Designing a minibinder against a cystatin domain-containing protein

The target is a cystatin domain-containing protein from Boreoeutheria.

Target sequence: IESYFLATVEYALHIFNVKSKDTNAYRLVSILDSQREKGEERIETLMAFSMELKLRRTRCGKFDEDIDNCPFEENPELNNTFICFFTISIDPWRTMFQLLNKTCLEGT

Starting binder sequence: QKEKEKLKKELEKKFKEFLYHLENFEEQYKKIIEEVEDVDEEKAEKYVAGLADRAAKAFKDMGEEEFKRQLKKIDQ

The predicted pose of the binder on its target:
Amino acid sequence: IESYFLATVEYALHIFNVKSKDTNAYRLVSILDSQREKGEERIETLMAFSMELKLRRTRCGKFDEDIDNCPFEENPELNNTFICFFTISIDPWRTMFQLLNKTCLEGT
Amino acid sequence: QKEKEKLKKELEKKFKEFLYHLENFEEQYKKIIEEVEDVDEEKAEKYVAGLADRAAKAFKDMGEEEFKRQLKKIDQ
């Protein structure tokens, strides 16, 4: 059941990196907050999570296979960060995610 | 007895549909990438396959568990 939340976080990262204008991938630094917005983590109901994620630029391209092991960018001119809020719904029987809301702020 | 078998057939049909969706799970990831111009298709395919694997396993595990649970409920 906790697996749906982690999978939802990974889906959110996919959206961020695909939509980003940056050539480099961002990786999760930390989950600052999360909340189940509706439903339980049960397959017979739709679920929704909201989450506040801190993301940081890495040295790898945004379509590289193993971003999770990629070093963060250390050059202070390039080490961009973002704090993003996502709300994502999950339909377990149809095995689908749907982005409901995304708001990102560039951090320091 | 006949009602139980009807319910089981409906559940099995629903689970077959779930497995069908699961087989196509990574397509939702690919659709997002299709909006990006000048993408290396081979690299994007490898990226999507690697990214989707953990999430697909989560859906599969949960779906199989729920199928078993509902099947037991029908037999009671």
């Amino acid at each position: 059941i906790e697996s749906y939340f982690l999978a939802t976080v990974e889906y959110a990262l996919h959206i961020f990196n695909v939509k980003s204008k940056d050539t480099n991938a961002y990786r999760l630094v930390s989950i600052l907050d999360s909340q189940r917005e509706k439903g339980e983590e049960r397959i017979e109901t739709l679920m929704a999570f909201s989450m506040e994620l801190k993301l940081r630029r890495t040295r790898c391209g945004k379509f590289d296979e193993d971003i999770d092991n990629c070093p963060f960018e250390e050059n202070p001119e390039l080490n961009n960060t973002f704090i993003c809020f996502f709300t994502i719904s999950i339909d377990p029987w149809r095995t689908m995610f749907q982005l409901l809301n995304k708001t990102c702020l560039e951090g320091t | 007895q006949k009602e139980k078998e009807k319910l089981k057939k409906e559940l099995e049909k629903k689970f077959k549909e779930f497995l069908y969706h699961l087989e196509n799970f990574e397509e939702q990831y690919k659709k997002i990438i299709e909006e990006v111009e000048d993408v290396d298709e081979e690299k994007a395919e490898k990226y999507v396959a690697g990214l989707a694997d953990r999430a697909a396993k989560a859906f599969k595990d949960m779906g199989e568990e729920e199928f078993k649970r509902q099947l037991k409920k029908i037999d009671q």

Every structure and binding outcome described here is computed rather than measured.

Trial 1. What does F18Y do in the binder's first helix, where F18 rests against target W93 and T95?

Prediction: The design ranks about the same, so the starting binder remains the running best. Y18 keeps target W93 and trades T95 for I43 and P92. This site seems to accept either aromatic ring.

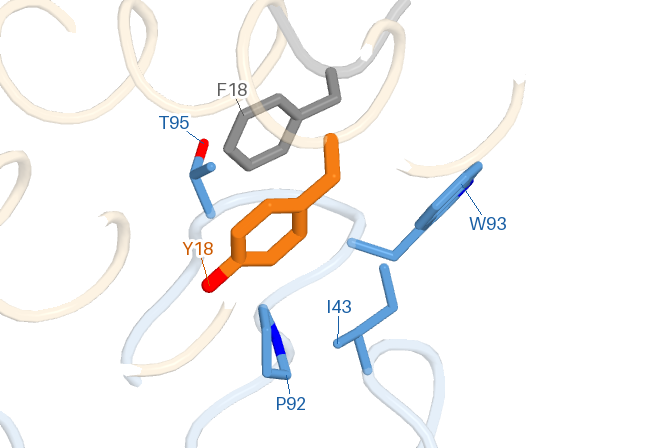
F18Y beside target I43, P92, W93 and T95, with the old side chain gray, the new one orange and target residues blue. Dashes in these pictures mark polar contacts in a single prediction; the text follows the consensus of the predictions, so the two can differ.

Trial 2. Binder Y29 lies against target Y11 and H14, with a backbone hydrogen bond to H14. How does Y29K fare?

Prediction: It is expected to reduce affinity and is dropped. K29 finds no stable partner, the binder shifts, and its H21 loses target R94 and T95. A flexible, charged chain probably cannot replace a broad ring against the target's helix.

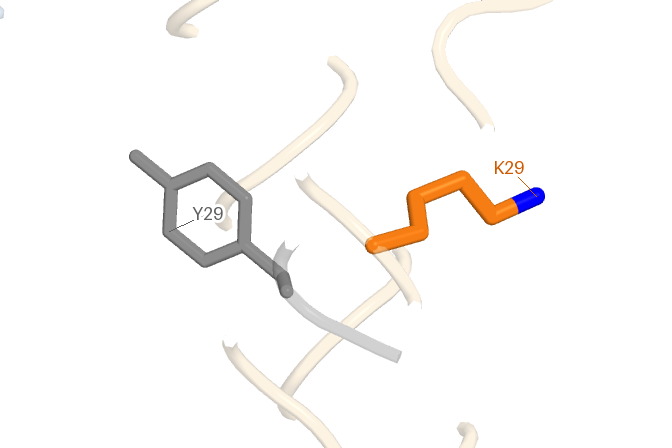
Y29K, with the old binder superimposed on the new pose and no target residue near enough to draw.

Trial 3. What follows from I32R, at a first-helix position touching target Y11 and V18?

Prediction: The ranking is essentially unchanged, and I32 stays. R32 lies against target I15 and V18, but brings its positive charge near target K19, which loses its salt bridge to binder E35. Arginine's hydrocarbon stem may supply enough packing to offset that cost.

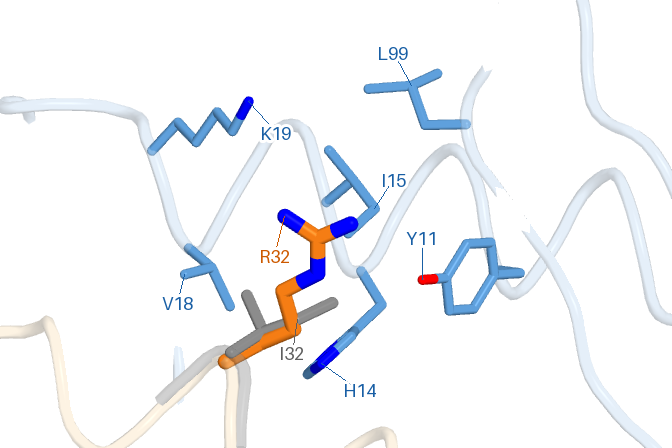
I32R with target Y11, H14, I15, V18 and K19.

Trial 4. In the binder's second helix, Y47 hydrogen-bonds to target H14 and touches F63, A58 meets target S3, E66 meets target I43, and R69 has no regular partner. What about Y47F+A58D+E66V+R69M?

Prediction: This variant is predicted to bind far worse and is discarded. It settles into no reliable position on the target, so new contacts cannot be read and no single change can be blamed.

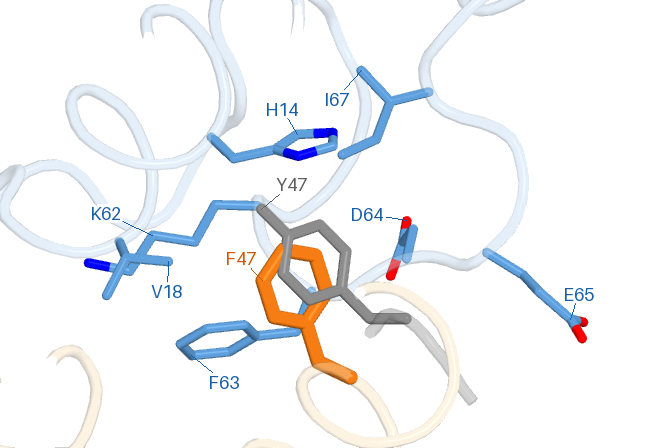
Y47F with nearby target residues, including H14, V18 and F63.

Trial 5. V36, in the loop between the binder's helices, touches target V18. What is the effect of V36I?

Prediction: The design ranks worse, so valine stays. I36 still touches target V18, and the contacts do not explain the decline.

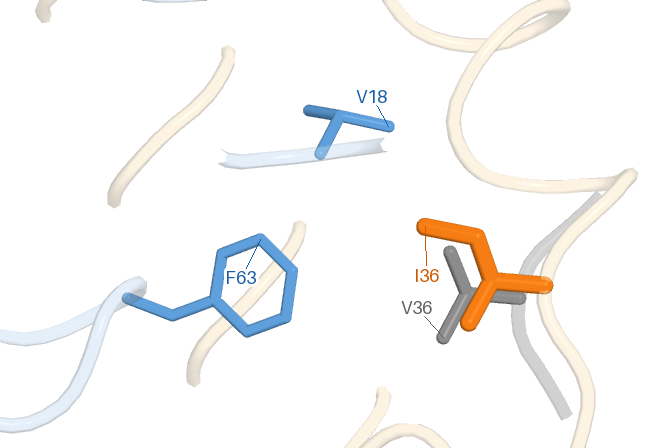
V36I next to target V18 and F63.

Trial 6. K43, in the binder's second helix, leans on target F63 and D64 and forms a salt bridge with D64. How does K43V compare?

Prediction: Affinity is expected to fall, and K43 is retained. V43 keeps target F63 but loses D64. Lysine probably suits this loop because its stem can cover the ring while its charged tip reaches the acid.

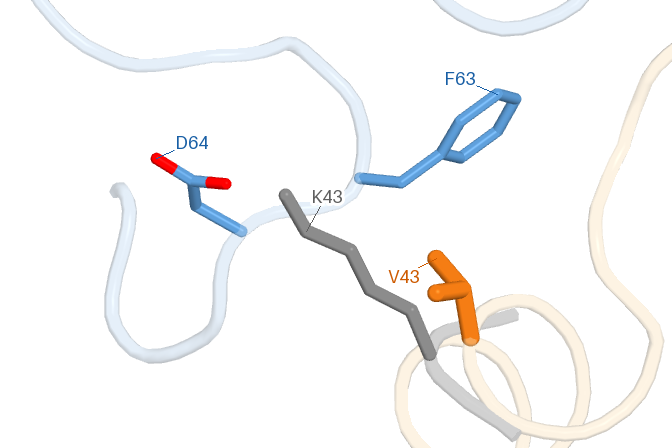
K43V beside target F63 and D64.

Trial 7. Binder F59, on the second helix, nestles among target Y4, I90, P92, T95 and F97. What happens with F59M?

Prediction: The binder is predicted to bind worse, so the change is not kept. M59 reaches only target P92 and T95. Methionine is also hydrophobic, but apparently too slender to fill this patch as a ring does.

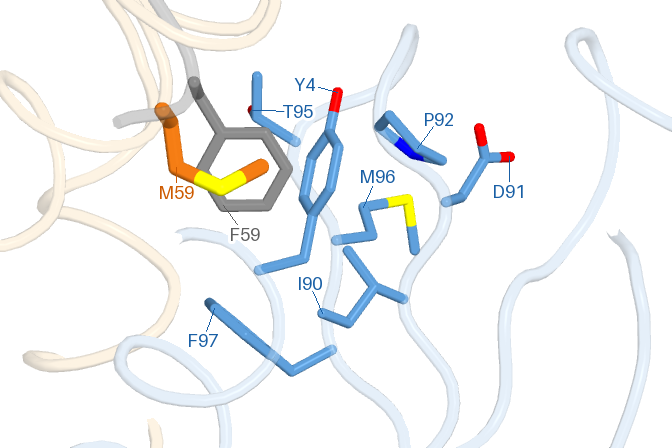
F59M among target Y4, I90, P92, T95 and F97.

Trial 8. F15, in the binder's first helix, only grazes target W93. What does F15N do?

Prediction: It ranks worse, leaving the starting binder as the running best. N15 also just brushes target W93, while the salt bridge from binder E35 to target K19 disappears. The local contacts explain little, though phenylalanine may help support the binder's own fold.

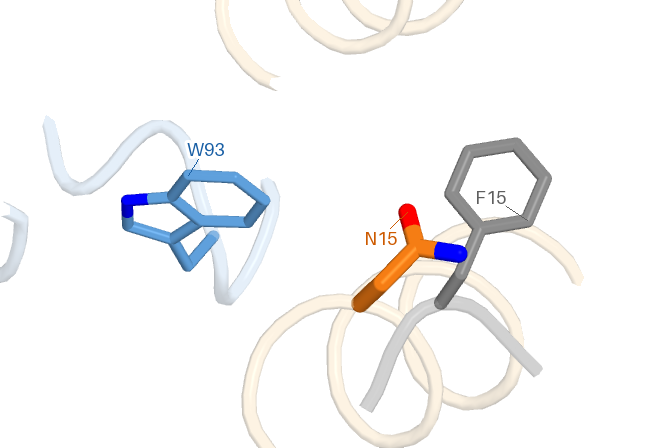
F15N near target W93.

Trial 9. How does E66M fare, where the binder's glutamate sits against target I43?

Prediction: The change is expected to enhance affinity and gives a new running best. M66 packs against target T45, P92 and W93. The binder shifts, bringing its L11 onto target I43 and W93 while its F25 leaves target F97. An uncharged, hydrophobic chain probably suits this largely nonpolar surface better than an acid.

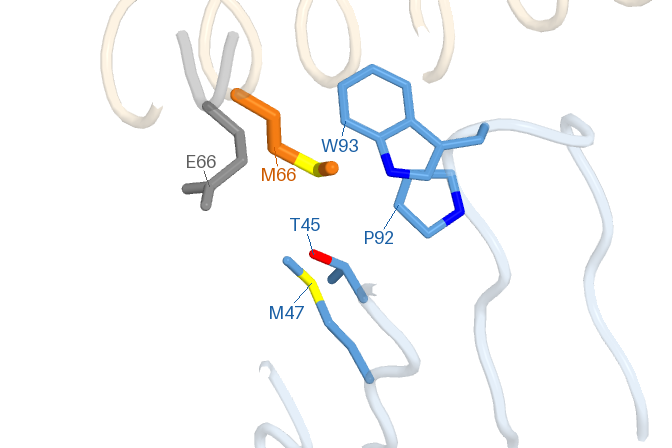
E66M with target T45, M47, P92 and W93, the old binder superimposed on the new pose.

Trial 10. One helical turn along, binder Q70 lightly brushes target R42, I43 and T45. What comes of Q70L?

Prediction: The design is predicted to bind better, and L70 joins M66 in the running best. It lies against target E41, R42, I43 and W93, although binder M66 loses target T45. Leucine probably extends the hydrophobic cover over I43 and W93.

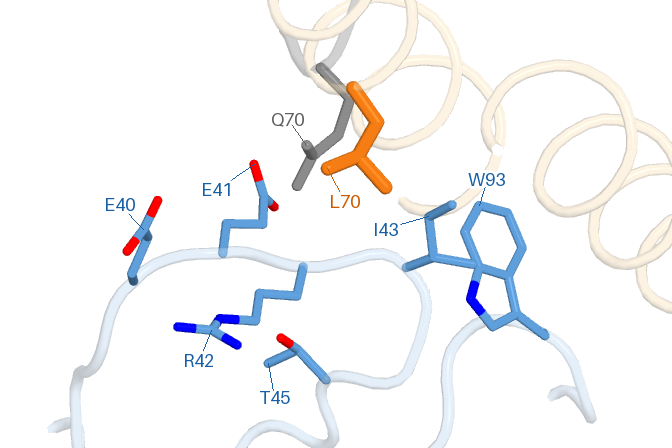
Q70L with target E40, E41, R42, I43, T45 and W93.

Trial 11. R54, in the binder's second helix, rests on target E10 and forms a salt bridge with it. What about R54H?

Prediction: The variant ranks worse and is set aside. H54 hardly reaches target E10, and binder L51 loses that residue too. Shorter and mostly uncharged, histidine is probably a poor partner for the acid.

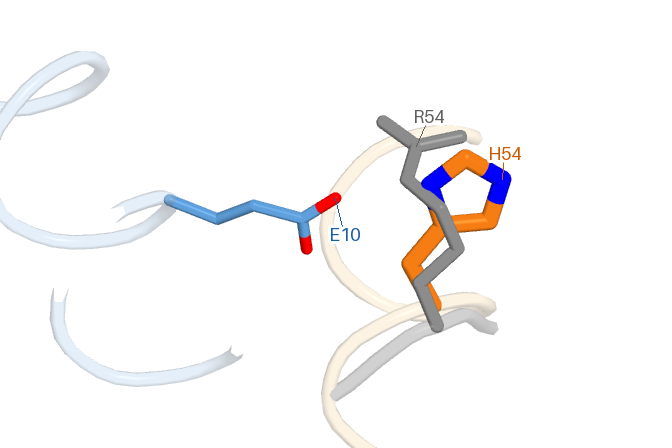
R54H beside target E10.

Trial 12. Binder K14 touches target I43 and W93, F18 lies on target W93 and T95 with a backbone hydrogen bond to W93, F67 skims W93, and L70 covers target E41, R42, I43 and W93. How does K14R+F18Y+F67W+L70K compare?

Prediction: Together these changes are expected to reduce affinity, and none is carried forward. K70 gains a salt bridge to target E40 and hydrogen bonds to T45 and the nearby backbone. R14 pairs with target E44 but sits near the like-charged R94. Y18 keeps the packing without the backbone bond, and W67 has no lasting contact. The new polar bonds may not repay the cost of shedding water, but the cause cannot be isolated.

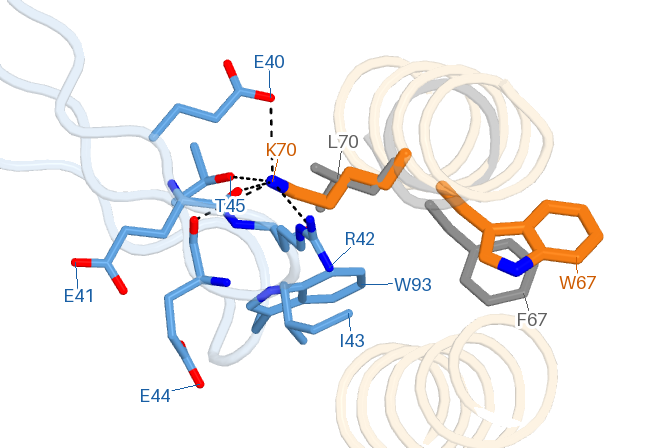
L70K and F67W with target E40, E41, R42, I43, E44, T45 and W93.

Trial 13. Binder I33 now has no consistent contact, Y47 hydrogen-bonds to target H14 and touches F63, M62 meets target Y4, M47, I90 and P92, and L70 lies on target E41, R42, I43 and W93. What does I33V+Y47R+M62E+L70Q do?

Prediction: The combination ranks better and becomes the running best. V33 touches target V18, R47 reaches target I67, and E62 hydrogen-bonds to target S3 while touching Y4. Q70 makes only glancing contact, and binder K14 gains a salt bridge to target E44. These gains may outweigh the lost hydrophobic packing, but this trial cannot divide the credit.

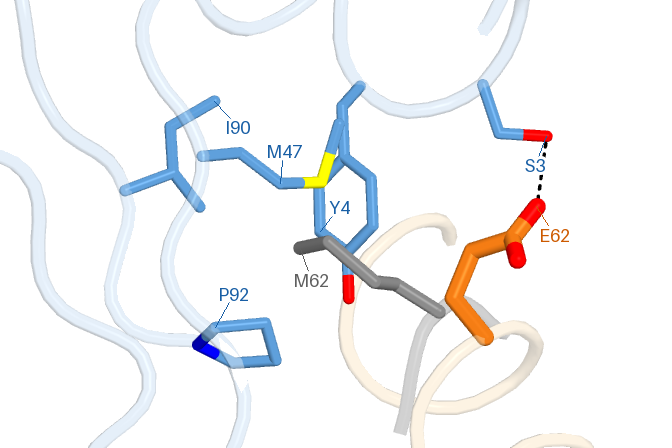
M62E with target S3, Y4, M47, I90 and P92.

Trial 14. H21, in the binder's first helix, contacts target R94 and T95, with a backbone hydrogen bond to T95. What is the effect of H21N?

Prediction: Expected affinity is about the same, and H21 stays. N21 preserves those contacts and adds a hydrogen bond to the backbone of target W93. Either polar side chain seems adequate here.

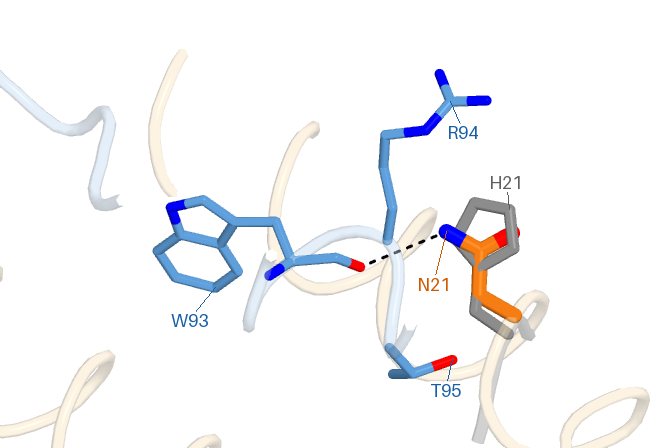
H21N beside target W93, R94 and T95.

Trial 15. Binder A58 sits against target S3. How does A58S fare?

Prediction: It ranks about level with the running best, which stands. S58 touches the same serine without a new hydrogen bond, so the hydroxyl appears to add little.

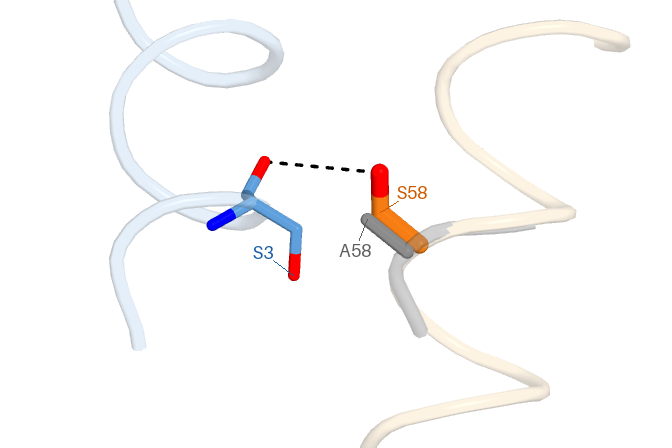
A58S next to target S3.

Trial 16. Binder I32 packs against target Y11, H14, I15 and V18, R47 against target I67, and L51 against target E10 and H14, while E62 touches target Y4 and hydrogen-bonds to S3. What follows from I32T+R47F+L51F+E62R?

Prediction: The result is predicted to bind far worse and is not kept. F47 spreads over target H14, V18, F63 and I67, and F51 over E10, Y11, H14 and F97. T32 trades its packing for a hydrogen bond to target H14, and R62 loses target S3. The new rings may crowd the target's helix, though no change is tested alone.

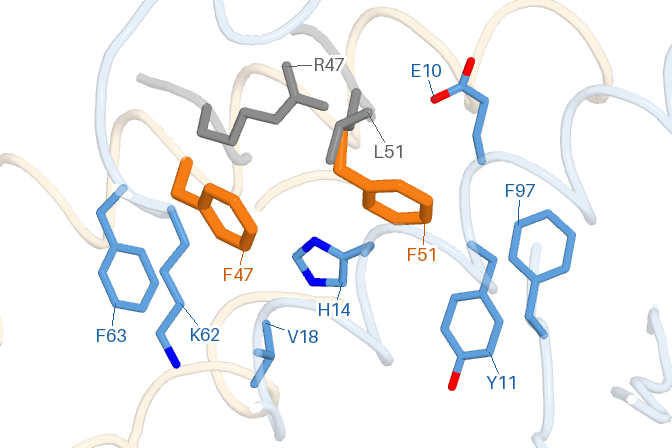
R47F and L51F with target E10, Y11, H14, V18, F63 and F97.

Trial 17. K14, in the binder's first helix, lies along target I43 and W93 and forms a salt bridge with E44. What happens with K14P?

Prediction: Affinity is expected to drop, so lysine remains. P14 only skims target W93, and binder L11 loses that ring. Proline removes both reach and charge, and may also distort the helix.

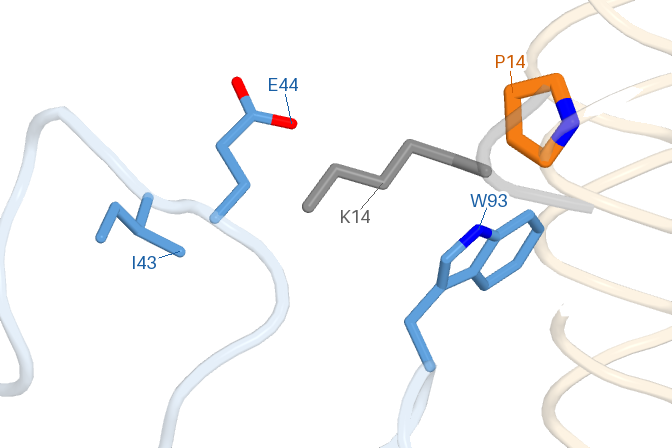
K14P near target I43, E44 and W93.

Trial 18. Binder R47 touches target I67. How does R47Y compare?

Prediction: It ranks worse, and arginine stays. Y47 regains target F63 and the hydrogen bond to H14, but binder I32 loses target I15 and binder V36 loses target K19. Tyrosine may disturb that neighboring packing, or arginine may better suit the acidic loop around target I67. The reversal suggests that Y47R contributes to the gain in trial 13.

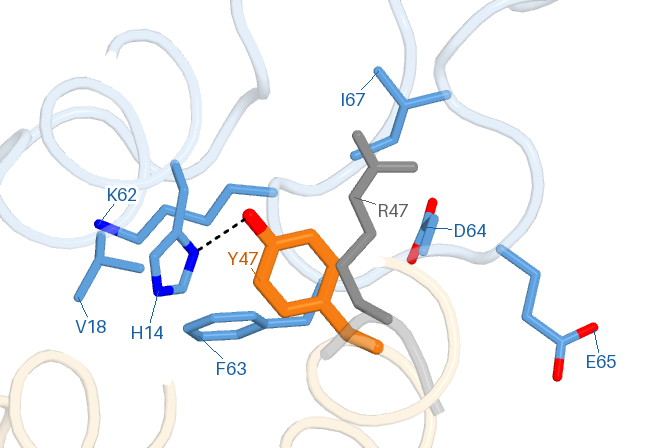
R47Y with target H14, V18, F63, D64, E65 and I67.

The overall best is the design from trial 13, which carries I33V+Y47R+M62E+E66M relative to the start. It ranks far better than the starting binder, and its interface is predicted with confidence.

Final binder sequence: QKEKEKLKKELEKKFKEFLYHLENFEEQYKKIVEEVEDVDEEKAEKRVAGLADRAAKAFKDEGEEMFKRQLKKIDQ

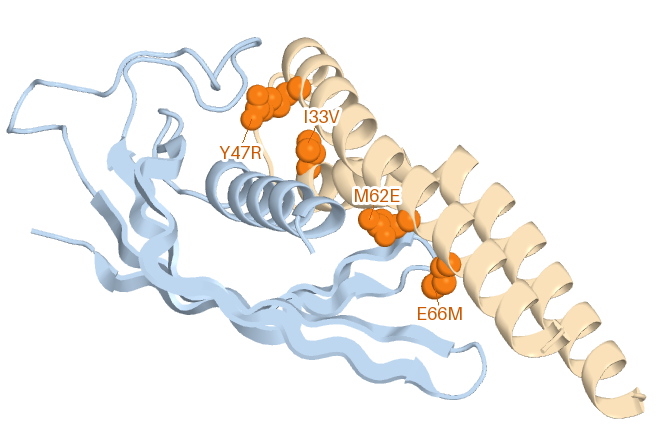
The whole final complex, with the target pale blue, the binder pale orange and side chains that differ from the start as orange spheres.

What does this target want from a binder? The predictions favor hydrophobic cover around target P92 and W93, with methionine at binder position 66 and either phenylalanine or tyrosine at 18. They favor aromatic rings at binder 59, against target Y4, I90 and F97, and at binder 29, against target Y11 and H14. Binder F15 and V36 are also worth keeping, for less clear reasons.

Long, positive side chains are favored near the target's acids: binder K14 at E44, K43 at D64, R54 at E10, and R47 beside the acidic loop. Binder positions 21, 32 and 58 tolerate the single changes tried. Leucine at 70 helps when introduced alone, though the best design does without it, and V33 and E62 are supported only as part of a combination.

The predictions argue against replacing the rings at 29 and 59 with flexible chains, shortening the residues that form those salt bridges, or putting proline at 14. Extra contacts alone are a poor guide, since several variants gain them and still rank worse.